Client: The target is the HTH-type transcriptional repressor YcgE from Dermatophilus congolensis: MKIGDLALRAGVTVKALRYYESLGLLSPGRSENGYRVYSERDFLVTCEIRHLASCGIPPSRVRPFIECLDSGNEYSDDCPEAARLYEETMVEIERVMGELTRRHATLGEHLRRREERRLAAESSSLGD

The starting minibinder is: MSNEDKATELATLWVYESGDPKHFVEVQVIFLLGLLSNPDEKSAIESARKEMEEKGIKFNADF

Modelled complex:
């Protein structure tokens, strides 16, 4: 398939596919007219990259998952490097979750204080 | 494409344009929040650029 067909099928942009290829993760062949032809393997690899990226693992770190399958393992995460990358990514996710939790609490406090001012203003209006 | 998928794509392109991959998760979330709070992708990207600058994360990408 051509790069545009792969992009559409996998739900990524052509620019993302160029990046994956620059990382050596895709191995397109050539057509009679010289343009890149992507295989079914290239599609499956692209889907794996997209999935791992959605979990927070950047494409630059995906190679161990692809190599794990190429070594004959049943799952891309059967190899110890995958577990280490999951754990590192979980630490970063936890840091971002902490930041968002703090934002939520700040707005909750602002909302509580706003309600107090509203109720106080209602009480004061009887004295005006 | 969902806003989560789009945020992942934008973070991927940001890394491709020399973004530091150690910020990947944080940048994904910044793009997602931009997409959720703005009417179009262009506005979401500009919102994300400003937030990244405030956090000291370089925005070298040209979208």
């Amino acid at each position: 398939m051509k790069i545009g067909d792969l992009a559409l099928r996998a739900g990524v942009t052509v620019k993302a596919l160029r990046y994956y290829e620059s990382l050596g993760l895709l191995s397109p062949g050539r057509s009679e007219n010289g343009y890149r032809v992507y295989s079914e393997r290239d599609f499956l690899v692209t889907c794996e990259i997209r999935h791992l990226a959605s979990c927070g693992i950047p494409p630059s770190r995906v190679r161990p998952f692809i190599e794990c399958l190429d070594s004959g393992n049943e799952y891309s995460d059967d190899c110890p490097e995958a577990a280490r990358l999951y754990e590192e990514t979980m630490v970063e996710i936890e840091r971002v979750m902490g930041e968002l939790t703090r934002r939520h609490a700040t707005l909750g406090e602002h909302l509580r204080r706003r309600e107090e001012r509203r109720l106080a203003a209602e009480s004061s209006s009887l004295g005006d | 494409m969902s806003n989560e998928d789009k945020a992942t794509e934008l973070a991927t392109l940001w890394v491709y344009e020399s973004g530091d991959p150690k910020h990947f998760v944080e940048v994904q979330v910044i793009f997602l929040l931009g997409l959720l709070s703005n009417p179009d992708e262009k506005s979401a990207i500009e919102s994300a650029r400003k937030e990244m600058e405030e956090k000291g994360i370089k925005f070298n990408a040209d979208f």

Consultant: Every structure and outcome here is a computed prediction, with no measured affinity behind it.

Client: What does E17->R do in the binder's first helix?

Consultant: Computed binding goes down. E17 forms a salt bridge with target K15, whereas the mutant has no reliable pose. Placing a positive side chain near that lysine probably turns attraction into repulsion.

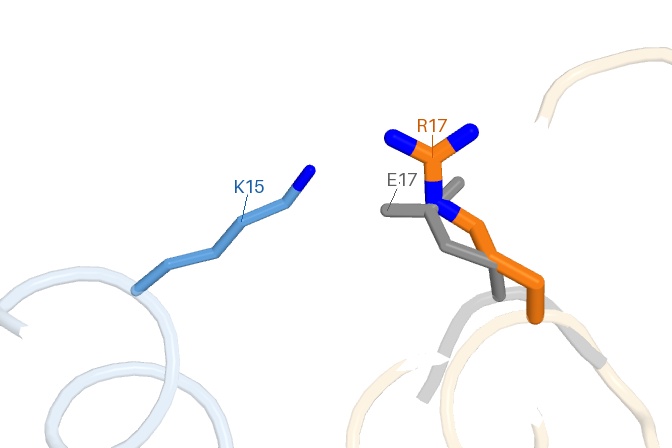
E17->R near target K15, with the old side chain gray, the new one orange and target residues blue. Each close-up shows one of several predicted models, with close polar atoms joined by dashes; the text goes by what most predictions agree on, which may be fewer bonds.

Client: And E51->R, in the third helix?

Consultant: It is predicted to be neutral. A salt bridge with target R103 gives way to neighboring positive charges, yet the outcome hardly moves, suggesting that this pair contributes little. The starting design remains the reference, our best so far.

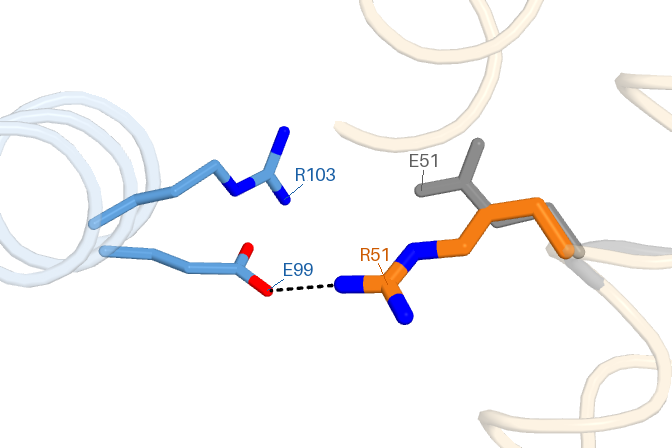
E51->R with target E99 and R103.

Client: How does the loop replacement K22->M fare?

Consultant: It is predicted to destabilize the complex severely. K22 only grazes target E92, and the methionine mutant cannot be placed with confidence. So faint a contact does not explain so large a loss.

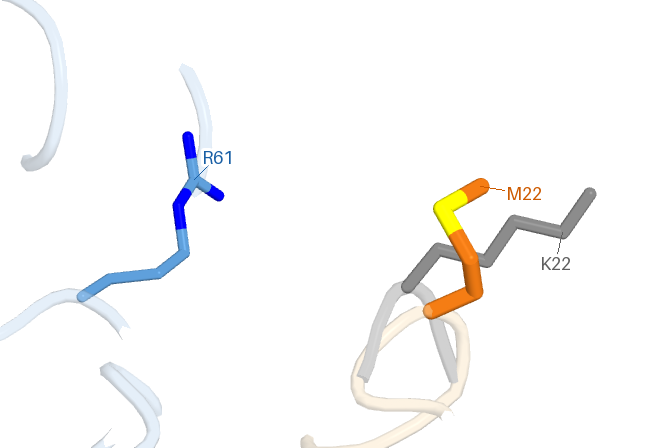
K22->M with target R61.

Client: What about T8->I/E9->D/L13->M, all in the first helix?

Consultant: This mutant is predicted to bind far more weakly. In the reference, T8 rests on target A53 and S54, E9 hydrogen-bonds to target T13 and its backbone, and L13 lies against target K15 and A16. No dependable pose remains. Aspartate may be too short to reach T13, but the replacements cannot be judged separately.

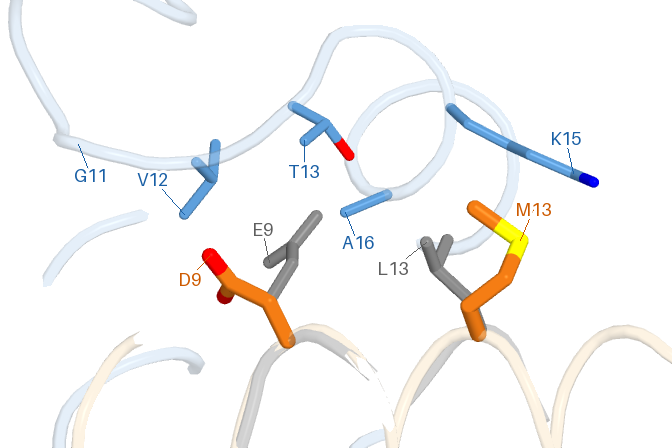
L13->M and E9->D laid onto the reference pose, with target G11, V12, T13, K15 and A16.

Client: What happens with E9->N alone?

Consultant: It is predicted to be deleterious. Glutamate packs and hydrogen-bonds against target T13, while asparagine scarcely reaches it. The shorter, uncharged side chain loses those bonds, which likely accounts for the drop.

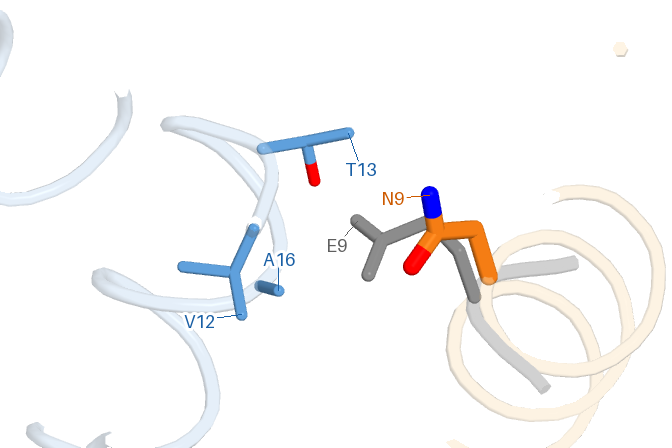
E9->N with target V12, T13 and A16.

Client: In the second helix, what does E26->K do?

Consultant: Computed binding goes up. E26 has a salt bridge with target R95 but also sits close to the target's acidic E92 and E99. Lysine pairs with E99 instead, and relief from the surrounding repulsion plausibly helps. This mutant becomes the reference.

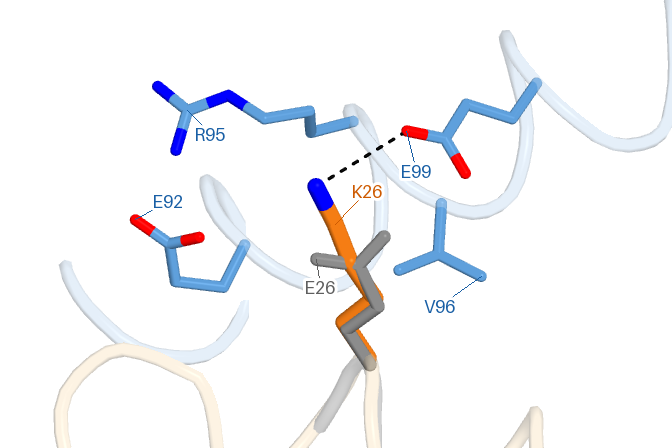
E26->K with target E92, R95, V96 and E99.

Client: How does D5->S/E17->Y/F24->L compare with that?

Consultant: It is predicted to be strongly deleterious, and its pose is uncertain. The replacements remove the charges that D5 and E17 offer to target R50 and K15. They also remove the F24 ring, which nestles in the second helix against target A53, G56, I57, P58 and P59. Any of these losses could contribute.

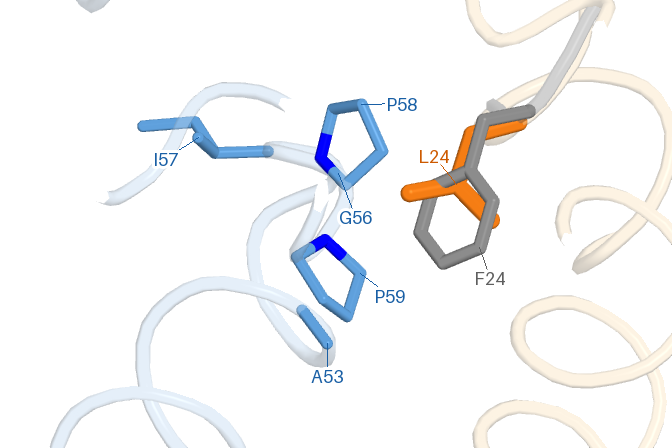
F24->L with target A53, G56, I57, P58 and P59.

Client: And E9->K?

Consultant: Computed binding falls sharply. The reference glutamate hydrogen-bonds to target T13, but lysine yields no trustworthy pose. Its charged amine cannot accept a hydrogen bond. Taken with the asparagine result, this suggests the site wants an acceptor with glutamate's reach.

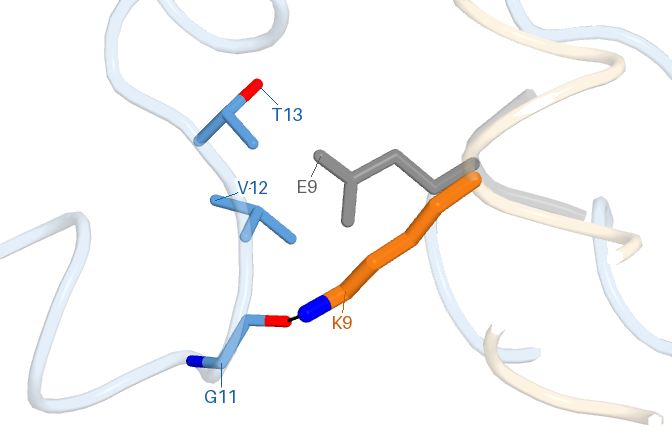
E9->K with target G11, V12 and T13.

Client: What comes of F24->L/V25->R/K26->Q?

Consultant: They are predicted to destabilize the complex greatly, leaving no convincing pose. Besides losing the ring at 24 and the salt bridge from K26 to target E99, the mutant puts a large charged group where V25 packs against target G56, E92, I93 and V96. That largely nonpolar surface may suit arginine poorly, though its share of the loss is unknown.

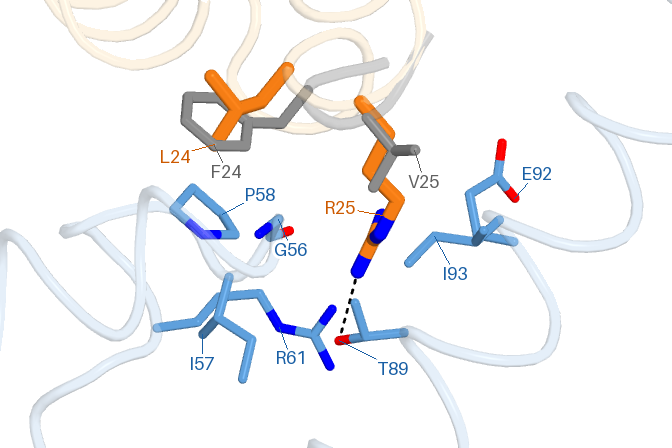
V25->R and F24->L with target G56, I57, P58, R61, T89, E92 and I93.

Client: What about F24->D by itself?

Consultant: The mutant is predicted to bind much more weakly. Phenylalanine covers target A53 and the loop from G56 to P59, while aspartate gives no reliable placement. A small acid offers little nonpolar surface and is costly to bury, so this patch appears to need hydrophobic bulk.

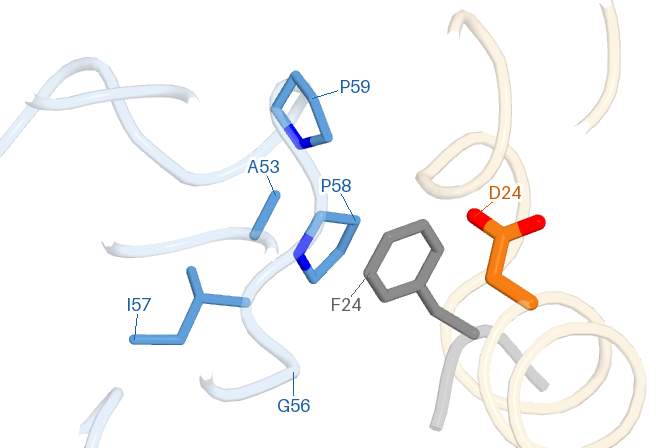
F24->D laid onto the reference pose, with target A53, G56, I57, P58 and P59.

Client: Back in the first helix, what does V15->E do?

Consultant: It is predicted to stabilize the complex. Valine simply leans on target Y19. Glutamate keeps that packing, reaches target P58, and hydrogen-bonds to Y19 and to both the side chain and backbone of target S60. Its carboxylate seems well matched to this cluster of donors. The reference now carries E15 and K26.

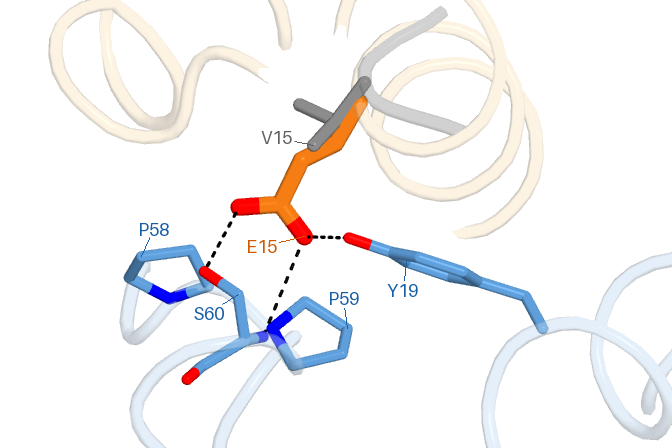
V15->E with target Y19, P58, P59 and S60.

Client: And E15->Q from there?

Consultant: Computed binding drops steeply. Glutamine still packs on target Y19 and hydrogen-bonds to Y19 and S60, but the bond to the S60 backbone disappears. Both it and binder P21 also lose touch with target P58. Glutamine swaps an accepting oxygen for a donating amide nitrogen, so the full carboxylate probably matters.

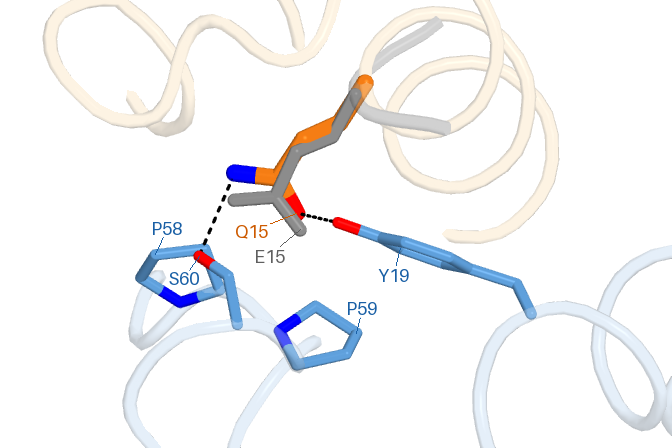
E15->Q with target Y19, P58, P59 and S60.

Client: How does V25->M/K26->E/Q28->R turn out?

Consultant: It is predicted to bind more tightly and becomes the reference. M25 touches the same target residues as valine, G56, E92, I93 and V96, perhaps filling the space better. E26 regains its salt bridge with target R95 and packs on V96, although it and binder E51 now lie near the like charge of target E99. R28 rests on target S54, replacing glutamine's hydrogen bond to the A53 backbone.

No single replacement can take the credit. Since lysine at 26 is favored on its own earlier, the return to glutamate may be a cost that the others outweigh, or may suit its new neighbors.

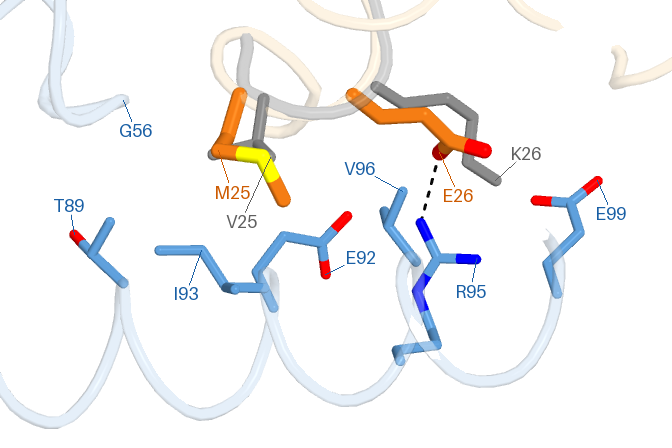
V25->M and K26->E with target G56, T89, E92, I93, R95, V96 and E99.

Client: What does E15->M/F24->A/L33->E give?

Consultant: A large fall in computed binding, with no credible pose. Methionine cannot reproduce the hydrogen bonds from E15 to target Y19 and S60, and alanine lacks the ring that covers the target's G56 to P59 loop. L33, in the second helix, only brushes target L100 and R103. The first two changes look the likelier causes, but they are not isolated here.

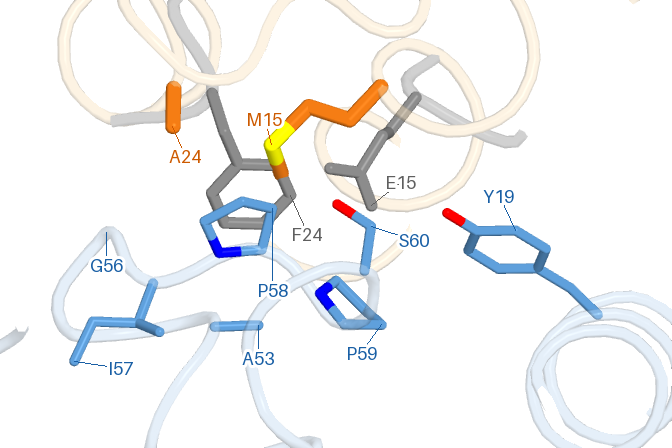
F24->A and E15->M with target Y19, A53, G56, I57, P58, P59 and S60.

Client: And T8->L/T12->I/E15->L?

Consultant: The combination is predicted to be highly deleterious. In the reference, T8 packs on target A53, T12 packs on target Y19 and Y20, and E15 hydrogen-bonds to Y19 and S60. With these first-helix positions all hydrophobic, the pose is unresolved. Crowding or lost hydrogen bonds could be responsible.

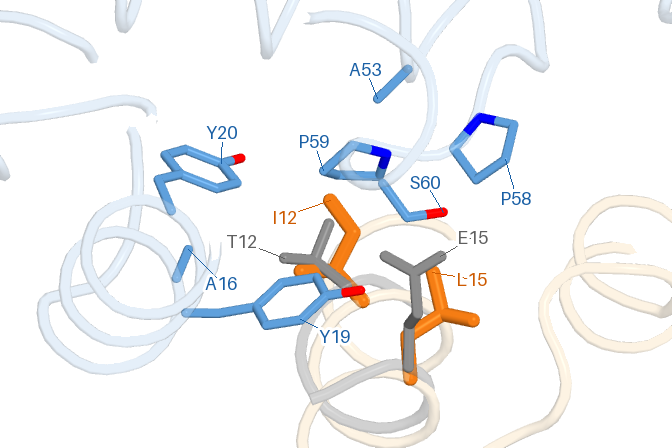
E15->L and T12->I laid out with target A16, Y19, Y20, A53, P58, P59 and S60.

Client: What if the only replacement is E15->L?

Consultant: That is predicted to destabilize the complex substantially. Leucine still packs against target Y19 and P58, but the hydrogen bonds are gone. Packing alone appears insufficient, as with the original valine. This replacement could account for the preceding result, leaving the two threonine replacements unjudged.

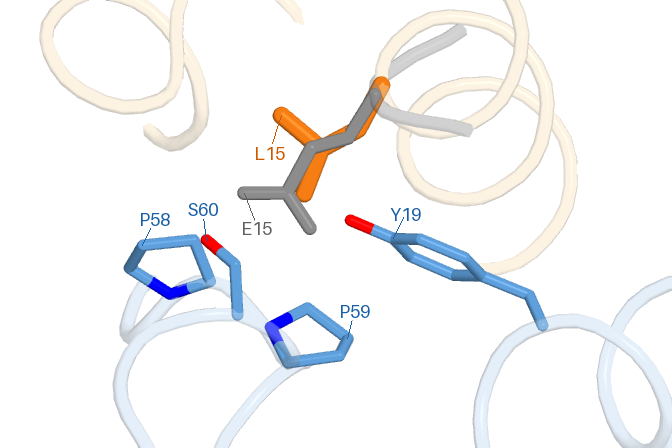
E15->L with target Y19, P58, P59 and S60.

Client: What about its neighbor, Y16->Q?

Consultant: Computed binding goes down. Tyrosine packs against target K15 and Y19, while glutamine keeps only the Y19 contact. The broad ring probably covers the lysine's hydrocarbon stem in a way that a slimmer, polar side chain cannot.

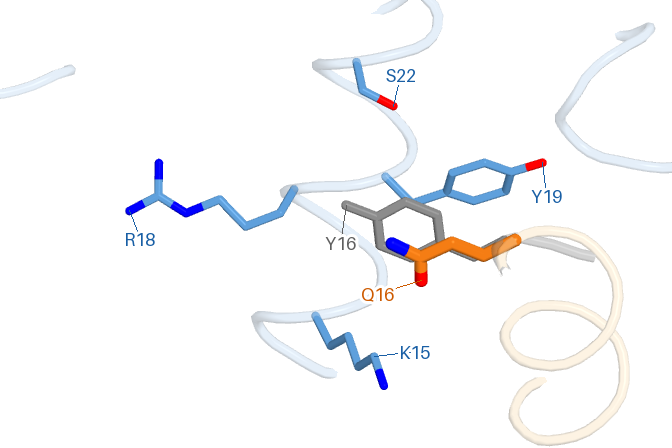
Y16->Q with target K15, R18, Y19 and S22.

Client: Which design is best overall?

Consultant: The one carrying V15->E/V25->M/Q28->R, with position 26 back at its original glutamate. It is predicted to bind far more tightly than the starting design, and its interface is modelled with confidence.

Its sequence is: MSNEDKATELATLWEYESGDPKHFMEVRVIFLLGLLSNPDEKSAIESARKEMEEKGIKFNADF

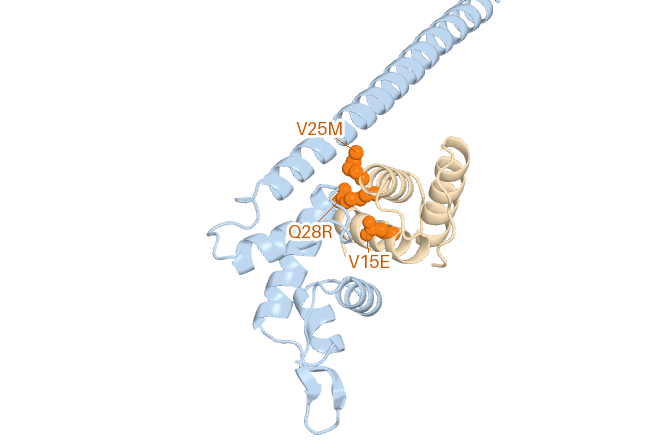
The whole final complex, with the target pale blue, the binder pale orange and side chains that differ from the start as orange spheres.

Client: So what does this target want from a binder?

Consultant: The predictions favor a hydrophobic core beside well-placed acids. In the binder's first helix, they favor glutamate at 15 for target Y19 and S60, at 9 for target T13, and at 17 for target K15, along with an aromatic ring at 16.

In the second helix, they favor phenylalanine at 24 against target A53 and the G56 to P59 loop, with nonpolar packing at 25 toward target I93 and V96. M25 and R28 are supported only as part of a combination. Position 26 faces mixed charges and can pair with target R95 or E99, while the charge at 51 seems to matter little.

The predictions argue against shortening or reversing the acid at 9, reversing it at 17, and replacing it at 15, even with glutamine. They also disfavor aspartate at 24, glutamine at 16 and methionine in place of K22, however minor that lysine's contact looks.